User: A serine at the start of a helix, the residue that carrier domains typically use to hold their phosphopantetheine arm, marks this site on a carrier domain-containing protein from Bacillaceae.

The target is: MDYRNIEDIVKGMWLEAFKKNEISTQEDFFDLGGHSLMAAQLVTKMRETFKVNISLLTFFDNSSIESLAERIYQLRAEIENVDSNEIKK

The starting minibinder, 68 residues long, is: SNFTEKKLRRIIKFMEELYKKLKIPDPEKARELIDKVKEAAEEYIEKGKGEEELEKLIQEAFDVLLGV

A model of the two together, with the target as the first chain:
């Protein structure tokens, strides 16, 4: 899954959560009016969607669409490398 | 993991809000971990010690709050 696909999916989640038609990918989640319960629900949804163990601390440290998508891309790339090595046998 | 005082205060406020609003599977453990995070954060802010332990406590507290 490439970066742009991840970013588009994350953006879609944020547009739905904030009930908006457009959000800058650089805008901070908390500056948009995001709160703790929204963040917890989005983290749970992203864990299920991307099959990565995204923590709330990771979300807190990467609270824009762009930064979070970049972090998810990195986490998925790490898992794909591990899975490729394990499947070798 | 660069914790500033401002970031730590935001994290703790966030944990307290989740603690009040979420249906937590193990609320006693969550309360215990949040209180440990507060204590470790104050020590880190005052003395610059225990960053690794503080980070582990934060991760554990968030995991319990989310039920993972």
């Amino acid at each position: 899954m490439d970066y742009r696909n991840i970013e588009d999916i994350v953006k879609g989640m944020w547009l739905e959560a904030f009930k908006k038609n457009e959000i800058s990918t650089q805008e901070d989640f908390f500056d948009l009016g995001g709160h703790s319960l929204m963040a917890a629900q989005l983290v749970t949804k992203m864990r299920e969607t991307f099959k990565v163990n995204i923590s709330l601390l990771t979300f807190f440290d990467n609270s824009s669409i762009e930064s979070l998508a970049e972090r998810i891309y990195q986490l998925r790339a790490e898992i794909e490398n591990v899975d490729s090595n394990e499947i070798k046998k | 993991s660069n914790f500033t005082e401002k970031k730590l205060r935001r994290i703790i406020k966030f944990m307290e809000e989740l603690y009040k609003k979420l249906k937590i599977p193990d609320p006693e453990k969550a309360r215990e971990l949040i209180d440990k995070v507060k204590e470790a954060a104050e020590e880190y802010i005052e003395k610059g010690k225990g960053e690794e332990e503080l980070e582990k406590l934060i991760q554990e507290a968030f995991d319990v709050l989310l039920g993972v």

How do they meet?

Model: The binder's first and third helices face a surface that includes that serine, Ser36, along with target Leu56, Leu57 and Phe60. All structures and outcomes here are computed, not measured, and each binding change reflects how a structure prediction model rates the variant's interface. Every trial starts from the best design so far, the baseline, and is compared with it.

User: What happens with Lys23 to Pro and Pro25 to Glu in the binder?

Model: Predicted stability is essentially unchanged. Both positions lie in a loop and make no steady contact with the target before or after, which probably explains the indifference. The starting design remains the baseline.

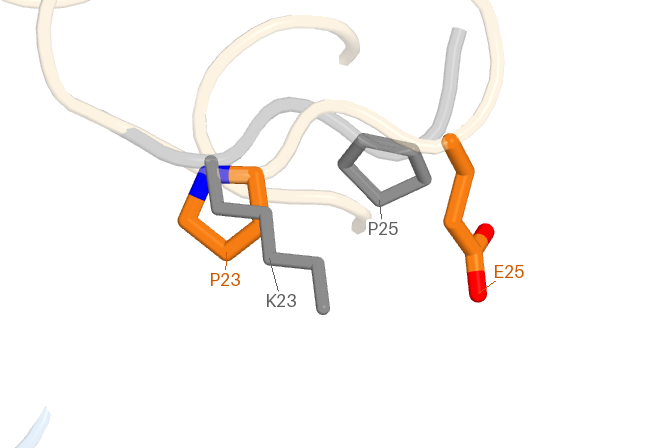
Lys23 to Pro and Pro25 to Glu, with old side chains gray and new ones orange; target residues, blue in close-ups, are too distant to appear here. Throughout, dashed lines are the polar contacts of just the one model drawn; some don't hold up in repeat predictions, and the text doesn't count them.

User: And Asp63 to Pro, in the third helix?

Model: This is predicted to destabilize the complex and is dropped. Asp63 only grazes target Arg47, and the variant cannot be placed reliably. Proline lacks the backbone hydrogen that helices use for bonding, so a disturbed helix is a plausible cause.

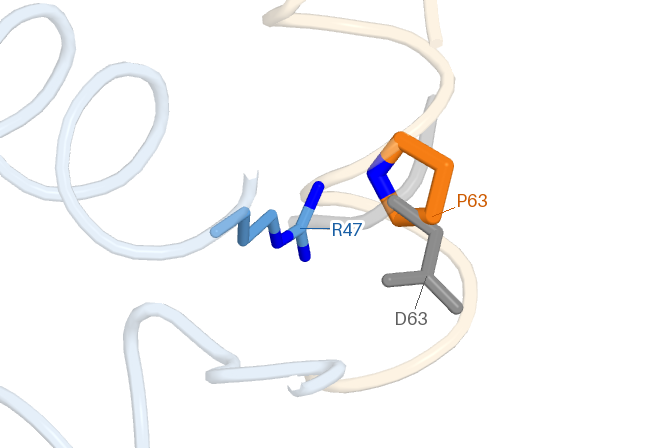
Asp63 to Pro, beside target Arg47.

User: What about Phe14 to Tyr with Lys21 to Ile, both in the first helix?

Model: The pair is predicted to stabilize the complex greatly and becomes the baseline. Like phenylalanine, Tyr14 rests against target Phe30, Ser36, Ala39 and Phe60. It trades contact with Leu56 for His35 and adds a hydrogen bond to the backbone of Gly34, as its new hydroxyl allows.

Binder Lys21 only brushes target Ser36, whereas Ile21 lays a hydrophobic side chain against target Leu37. Either substitution could help, and this trial does not separate them.

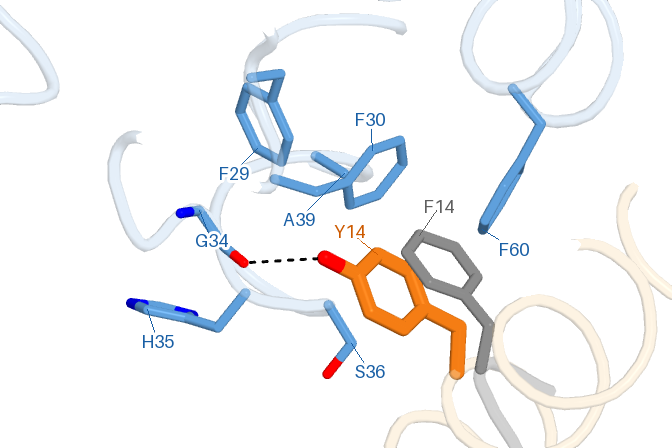
Phe14 to Tyr, with target residues including Phe30, Gly34, His35, Ser36 and Phe60.

User: How does Ile58 to Val fare?

Model: It is predicted to stabilize the complex, so Val58 joins the baseline. Both side chains reach from the third helix to target Leu57, and the contacts do not explain the gain. Having one carbon fewer may let the helix settle more comfortably.

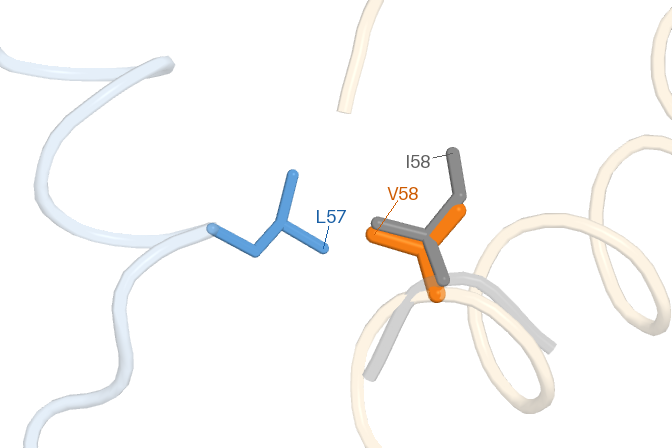
Ile58 to Val, next to target Leu57.

User: Suppose Ile11 to Val is combined with Phe62 to Leu.

Model: Strong destabilization is predicted, and neither is kept. In the baseline, Ile11 in the first helix meets target Phe60, while Phe62 in the third covers Leu56, Leu57 and Phe60. The variant has no dependable placement. Both substitutions remove bulk from the same hydrophobic patch, though their shares of the loss are unclear from this trial.

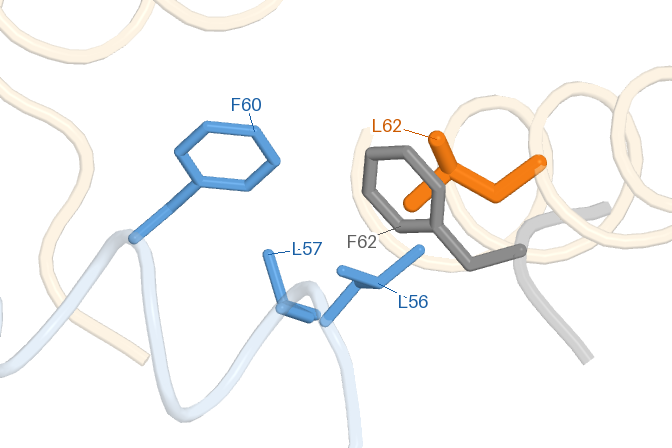
Phe62 to Leu, with target Leu56, Leu57 and Phe60.

User: What does Arg10 to Phe do in the first helix?

Model: It is predicted to destabilize the complex sharply and is rejected. Arg10 lies against target Phe30 and Phe60, but phenylalanine only skims Phe60, and binder Phe62 also loses target Leu57. A long, flexible side chain may fit along these aromatic residues better than a rigid ring.

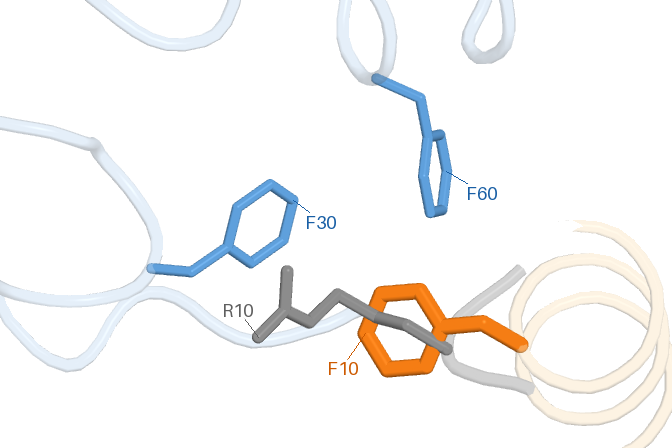
Arg10 to Phe, near target Phe30 and Phe60.

User: And Glu17 to Ala with Glu55 to Ser?

Model: The predicted complex is much less stable, so both glutamates stay. Glu17, in the first helix, presses against target Ser36 and hydrogen bonds to it, while Glu55, in the third, leans on target Leu57. Their shorter replacements hardly reach those partners, and alanine's side chain cannot hydrogen bond. Either loss could matter.

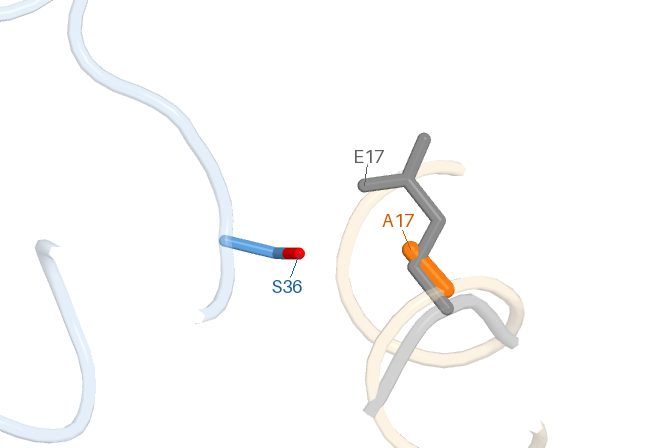
Glu17 to Ala, beside target Ser36.

User: What comes of Lys23 to Pro with Gln59 to Asn?

Model: The prediction is about level with the baseline, which stays as it is. Loop position 23 still has no lasting target contact. In the third helix, Gln59 lightly touches target Ser55 and Leu57; Asn59 sits more firmly on Leu57, but binder Phe62 loses that same partner. The two shifts may cancel.

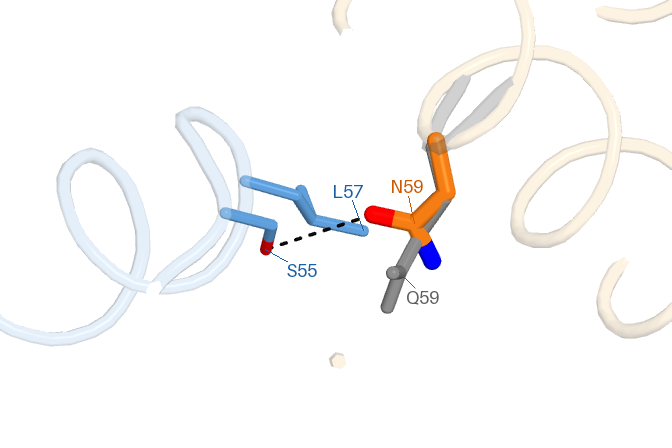
Gln59 to Asn, with target Ser55 and Leu57.

User: How about Phe3 to Tyr and Leu22 to Trp, both in loops?

Model: Together they are predicted to destabilize the complex severely and are discarded. Phe3 rests on target Leu57, and Leu22 just reaches target Leu37. The variant's position is too uncertain to show new contacts. A hydroxyl near a hydrophobic surface or crowding by tryptophan could be responsible.

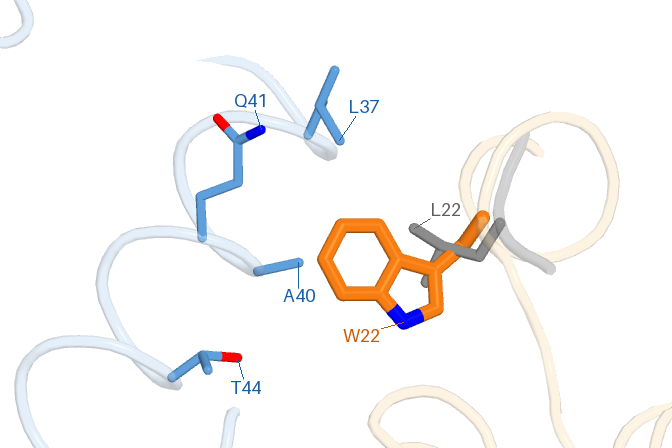
Leu22 to Trp, with target Leu37, Ala40, Gln41 and Thr44.

User: What if Arg10 to Met accompanies Tyr14 to Phe?

Model: That is predicted to destabilize the complex, and the baseline holds. Met10 keeps arginine's contacts with target Phe30 and Phe60, and Phe14 keeps tyrosine's packing partners. The visible loss is the hydrogen bond to target Gly34. This suggests that the hydroxyl is useful, although removing the charge at position 10 may also contribute.

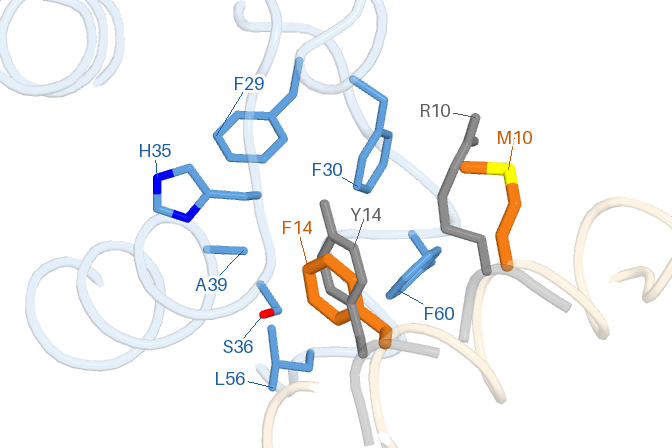
Tyr14 to Phe and Arg10 to Met, with target residues including Phe30, His35, Ser36 and Phe60.

User: And Leu18 to His with Gln59 to Leu?

Model: A large loss of stability is predicted, so neither carries forward. Leu18, in the first helix, fits against target Ser36 and Ala40, while the more polar histidine only grazes Ala40. Leu59 makes fuller contact with target Leu57 than glutamine does.

Elsewhere, binder Arg10 gains salt bridges to target Asp28 and Asp31, and binder Tyr14 picks up target Leu56 but loses Phe30, His35 and its bond to Gly34. The added contacts apparently cannot make up for those lost.

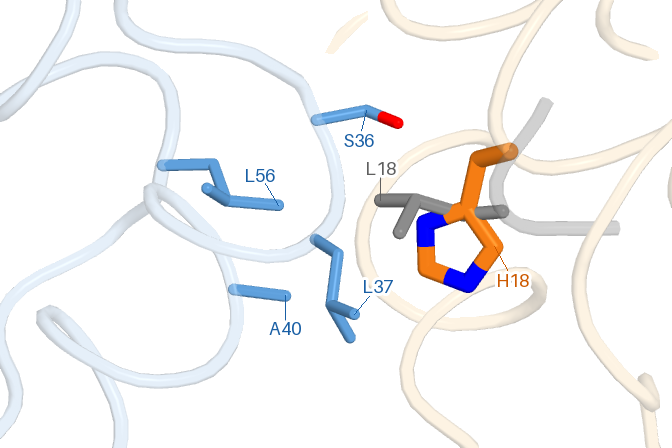
Leu18 to His, among target Ser36, Leu37, Ala40 and Leu56.

User: What does Ile11 to Val do alone?

Model: It is predicted to destabilize the complex, so Ile11 stays. Valine still meets target Phe60, and no lost partner explains the result. The smaller side chain may simply cover the ring less well.

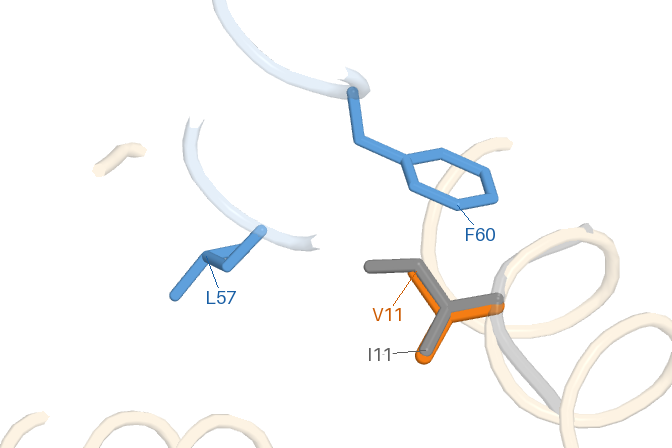
Ile11 to Val, near target Leu57 and Phe60.

User: And Phe62 to Leu alone?

Model: Predicted stability falls steeply, and Phe62 is retained. Its ring spans target Leu56, Leu57 and Phe60, whereas the leucine variant finds no reliable arrangement. This substitution is enough for a large loss without Val11, suggesting that the patch needs the ring's breadth as well as its hydrophobicity.

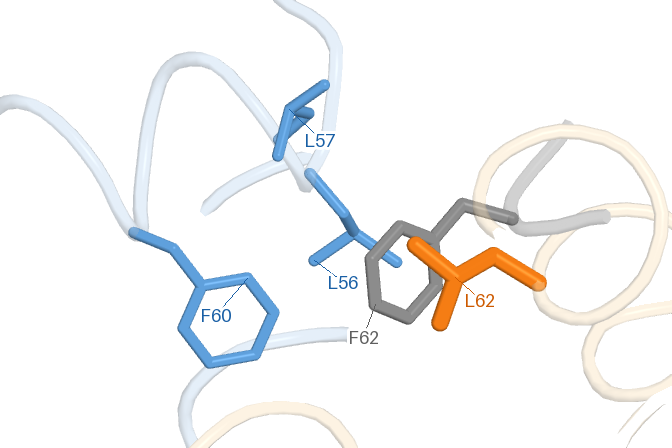
Phe62 to Leu, beside target Leu56, Leu57 and Phe60.

User: What about Ser1 to Phe, at the binder's amino terminus?

Model: It is predicted to destabilize the complex greatly and is set aside. Ser1 hydrogen bonds to target Asp61. Phenylalanine lies against Leu57 and Asp61 without that bond, and binder Glu17 loses its packing against target Ser36. A nonpolar ring is probably a poor exchange for a polar partner beside a carboxylate.

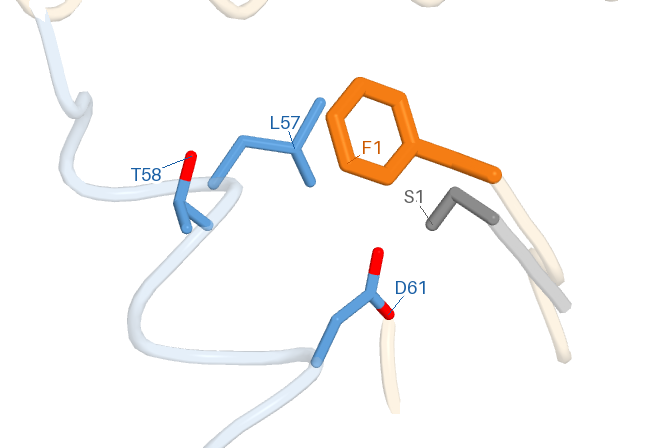
Ser1 to Phe, with target Leu57, Thr58 and Asp61.

User: How do Arg10 to Val and Tyr14 to Leu fare?

Model: The complex is predicted to be far less stable, leaving the baseline unchanged. Arg10 and Tyr14 both cover target Phe30 and Phe60, and the variant cannot be positioned with confidence. Valine lacks arginine's reach, and leucine lacks tyrosine's ring and hydroxyl, so either may undermine this region.

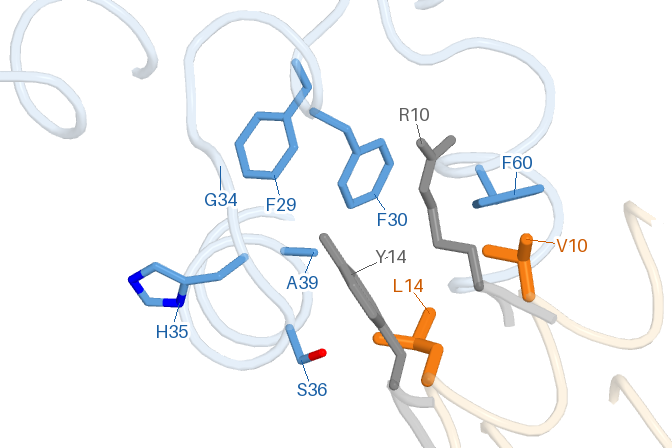
Tyr14 to Leu and Arg10 to Val, with target residues including Phe30, Gly34, His35 and Phe60.

User: What happens with Ile21 to Trp?

Model: It is predicted to destabilize the complex strongly, so Ile21 stays. Tryptophan keeps the contact with target Leu37, and binder Leu18 and Leu22 now settle against that residue too. The contacts do not account for the loss, though the bulky ring may force a less favorable fit.

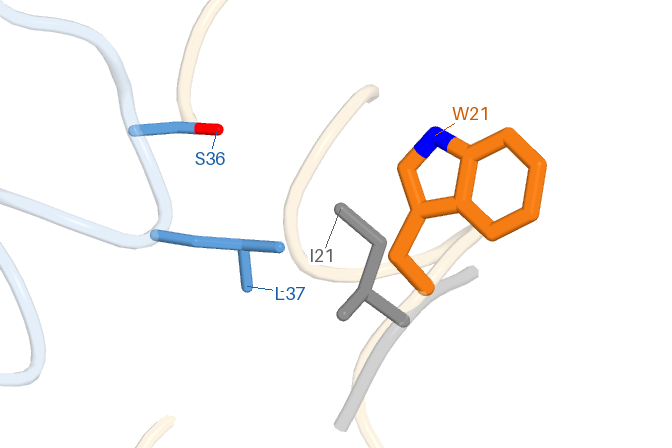
Ile21 to Trp, near target Ser36 and Leu37.

User: And Tyr14 to Arg with Leu18 to Ala?

Model: Severe destabilization is predicted, and the pair is not adopted. Tyr14 and Leu18 together cover target Ser36, Ala39 and Ala40, while the variant's contacts are too uncertain to read. Arginine would bring charge into a largely nonpolar site and alanine could leave a gap, but neither effect is isolated.

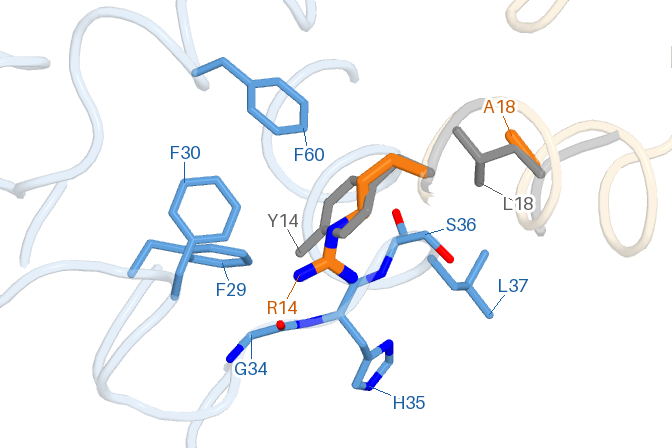
Tyr14 to Arg and Leu18 to Ala, overlaid on the baseline's pose, with target residues including Phe30, Ser36, Leu37 and Phe60.

User: Which design is best overall?

Model: The one carrying Phe14 to Tyr, Lys21 to Ile and Ile58 to Val. It is predicted to form a much more stable complex than the starting design, with moderate confidence in the modelled interface.

Its sequence is: SNFTEKKLRRIIKYMEELYKILKIPDPEKARELIDKVKEAAEEYIEKGKGEEELEKLVQEAFDVLLGV

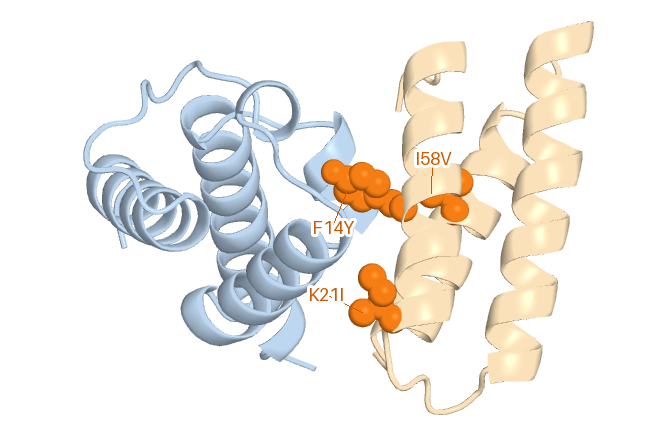
The whole final complex, with the target pale blue, the binder pale orange and the side chains that differ from the start as orange spheres.

User: So what does this target want from a binder?

Model: The predictions favor two aromatic anchors on the binder: Tyr14, lying against target Phe30 and Phe60 while bonding to the Gly34 backbone, and Phe62, spanning target Leu56, Leu57 and Phe60. Around them, they favor closely sized aliphatic side chains, with Ile11 on target Phe60, Leu18 on Ala40, Ile21 on Leu37 and Val58 on Leu57. The preferred design also keeps a long Arg10 over the target's rings, and hydrogen bonds from Glu17 to target Ser36 and from Ser1 to target Asp61. The evidence for positions 14, 17 and 18 comes only from paired substitutions.

The predictions argue against shrinking binder positions 11 or 62, putting proline at 63, or placing large rings at 1, 10 or 21. They favor keeping the anchors well seated over simply adding contacts.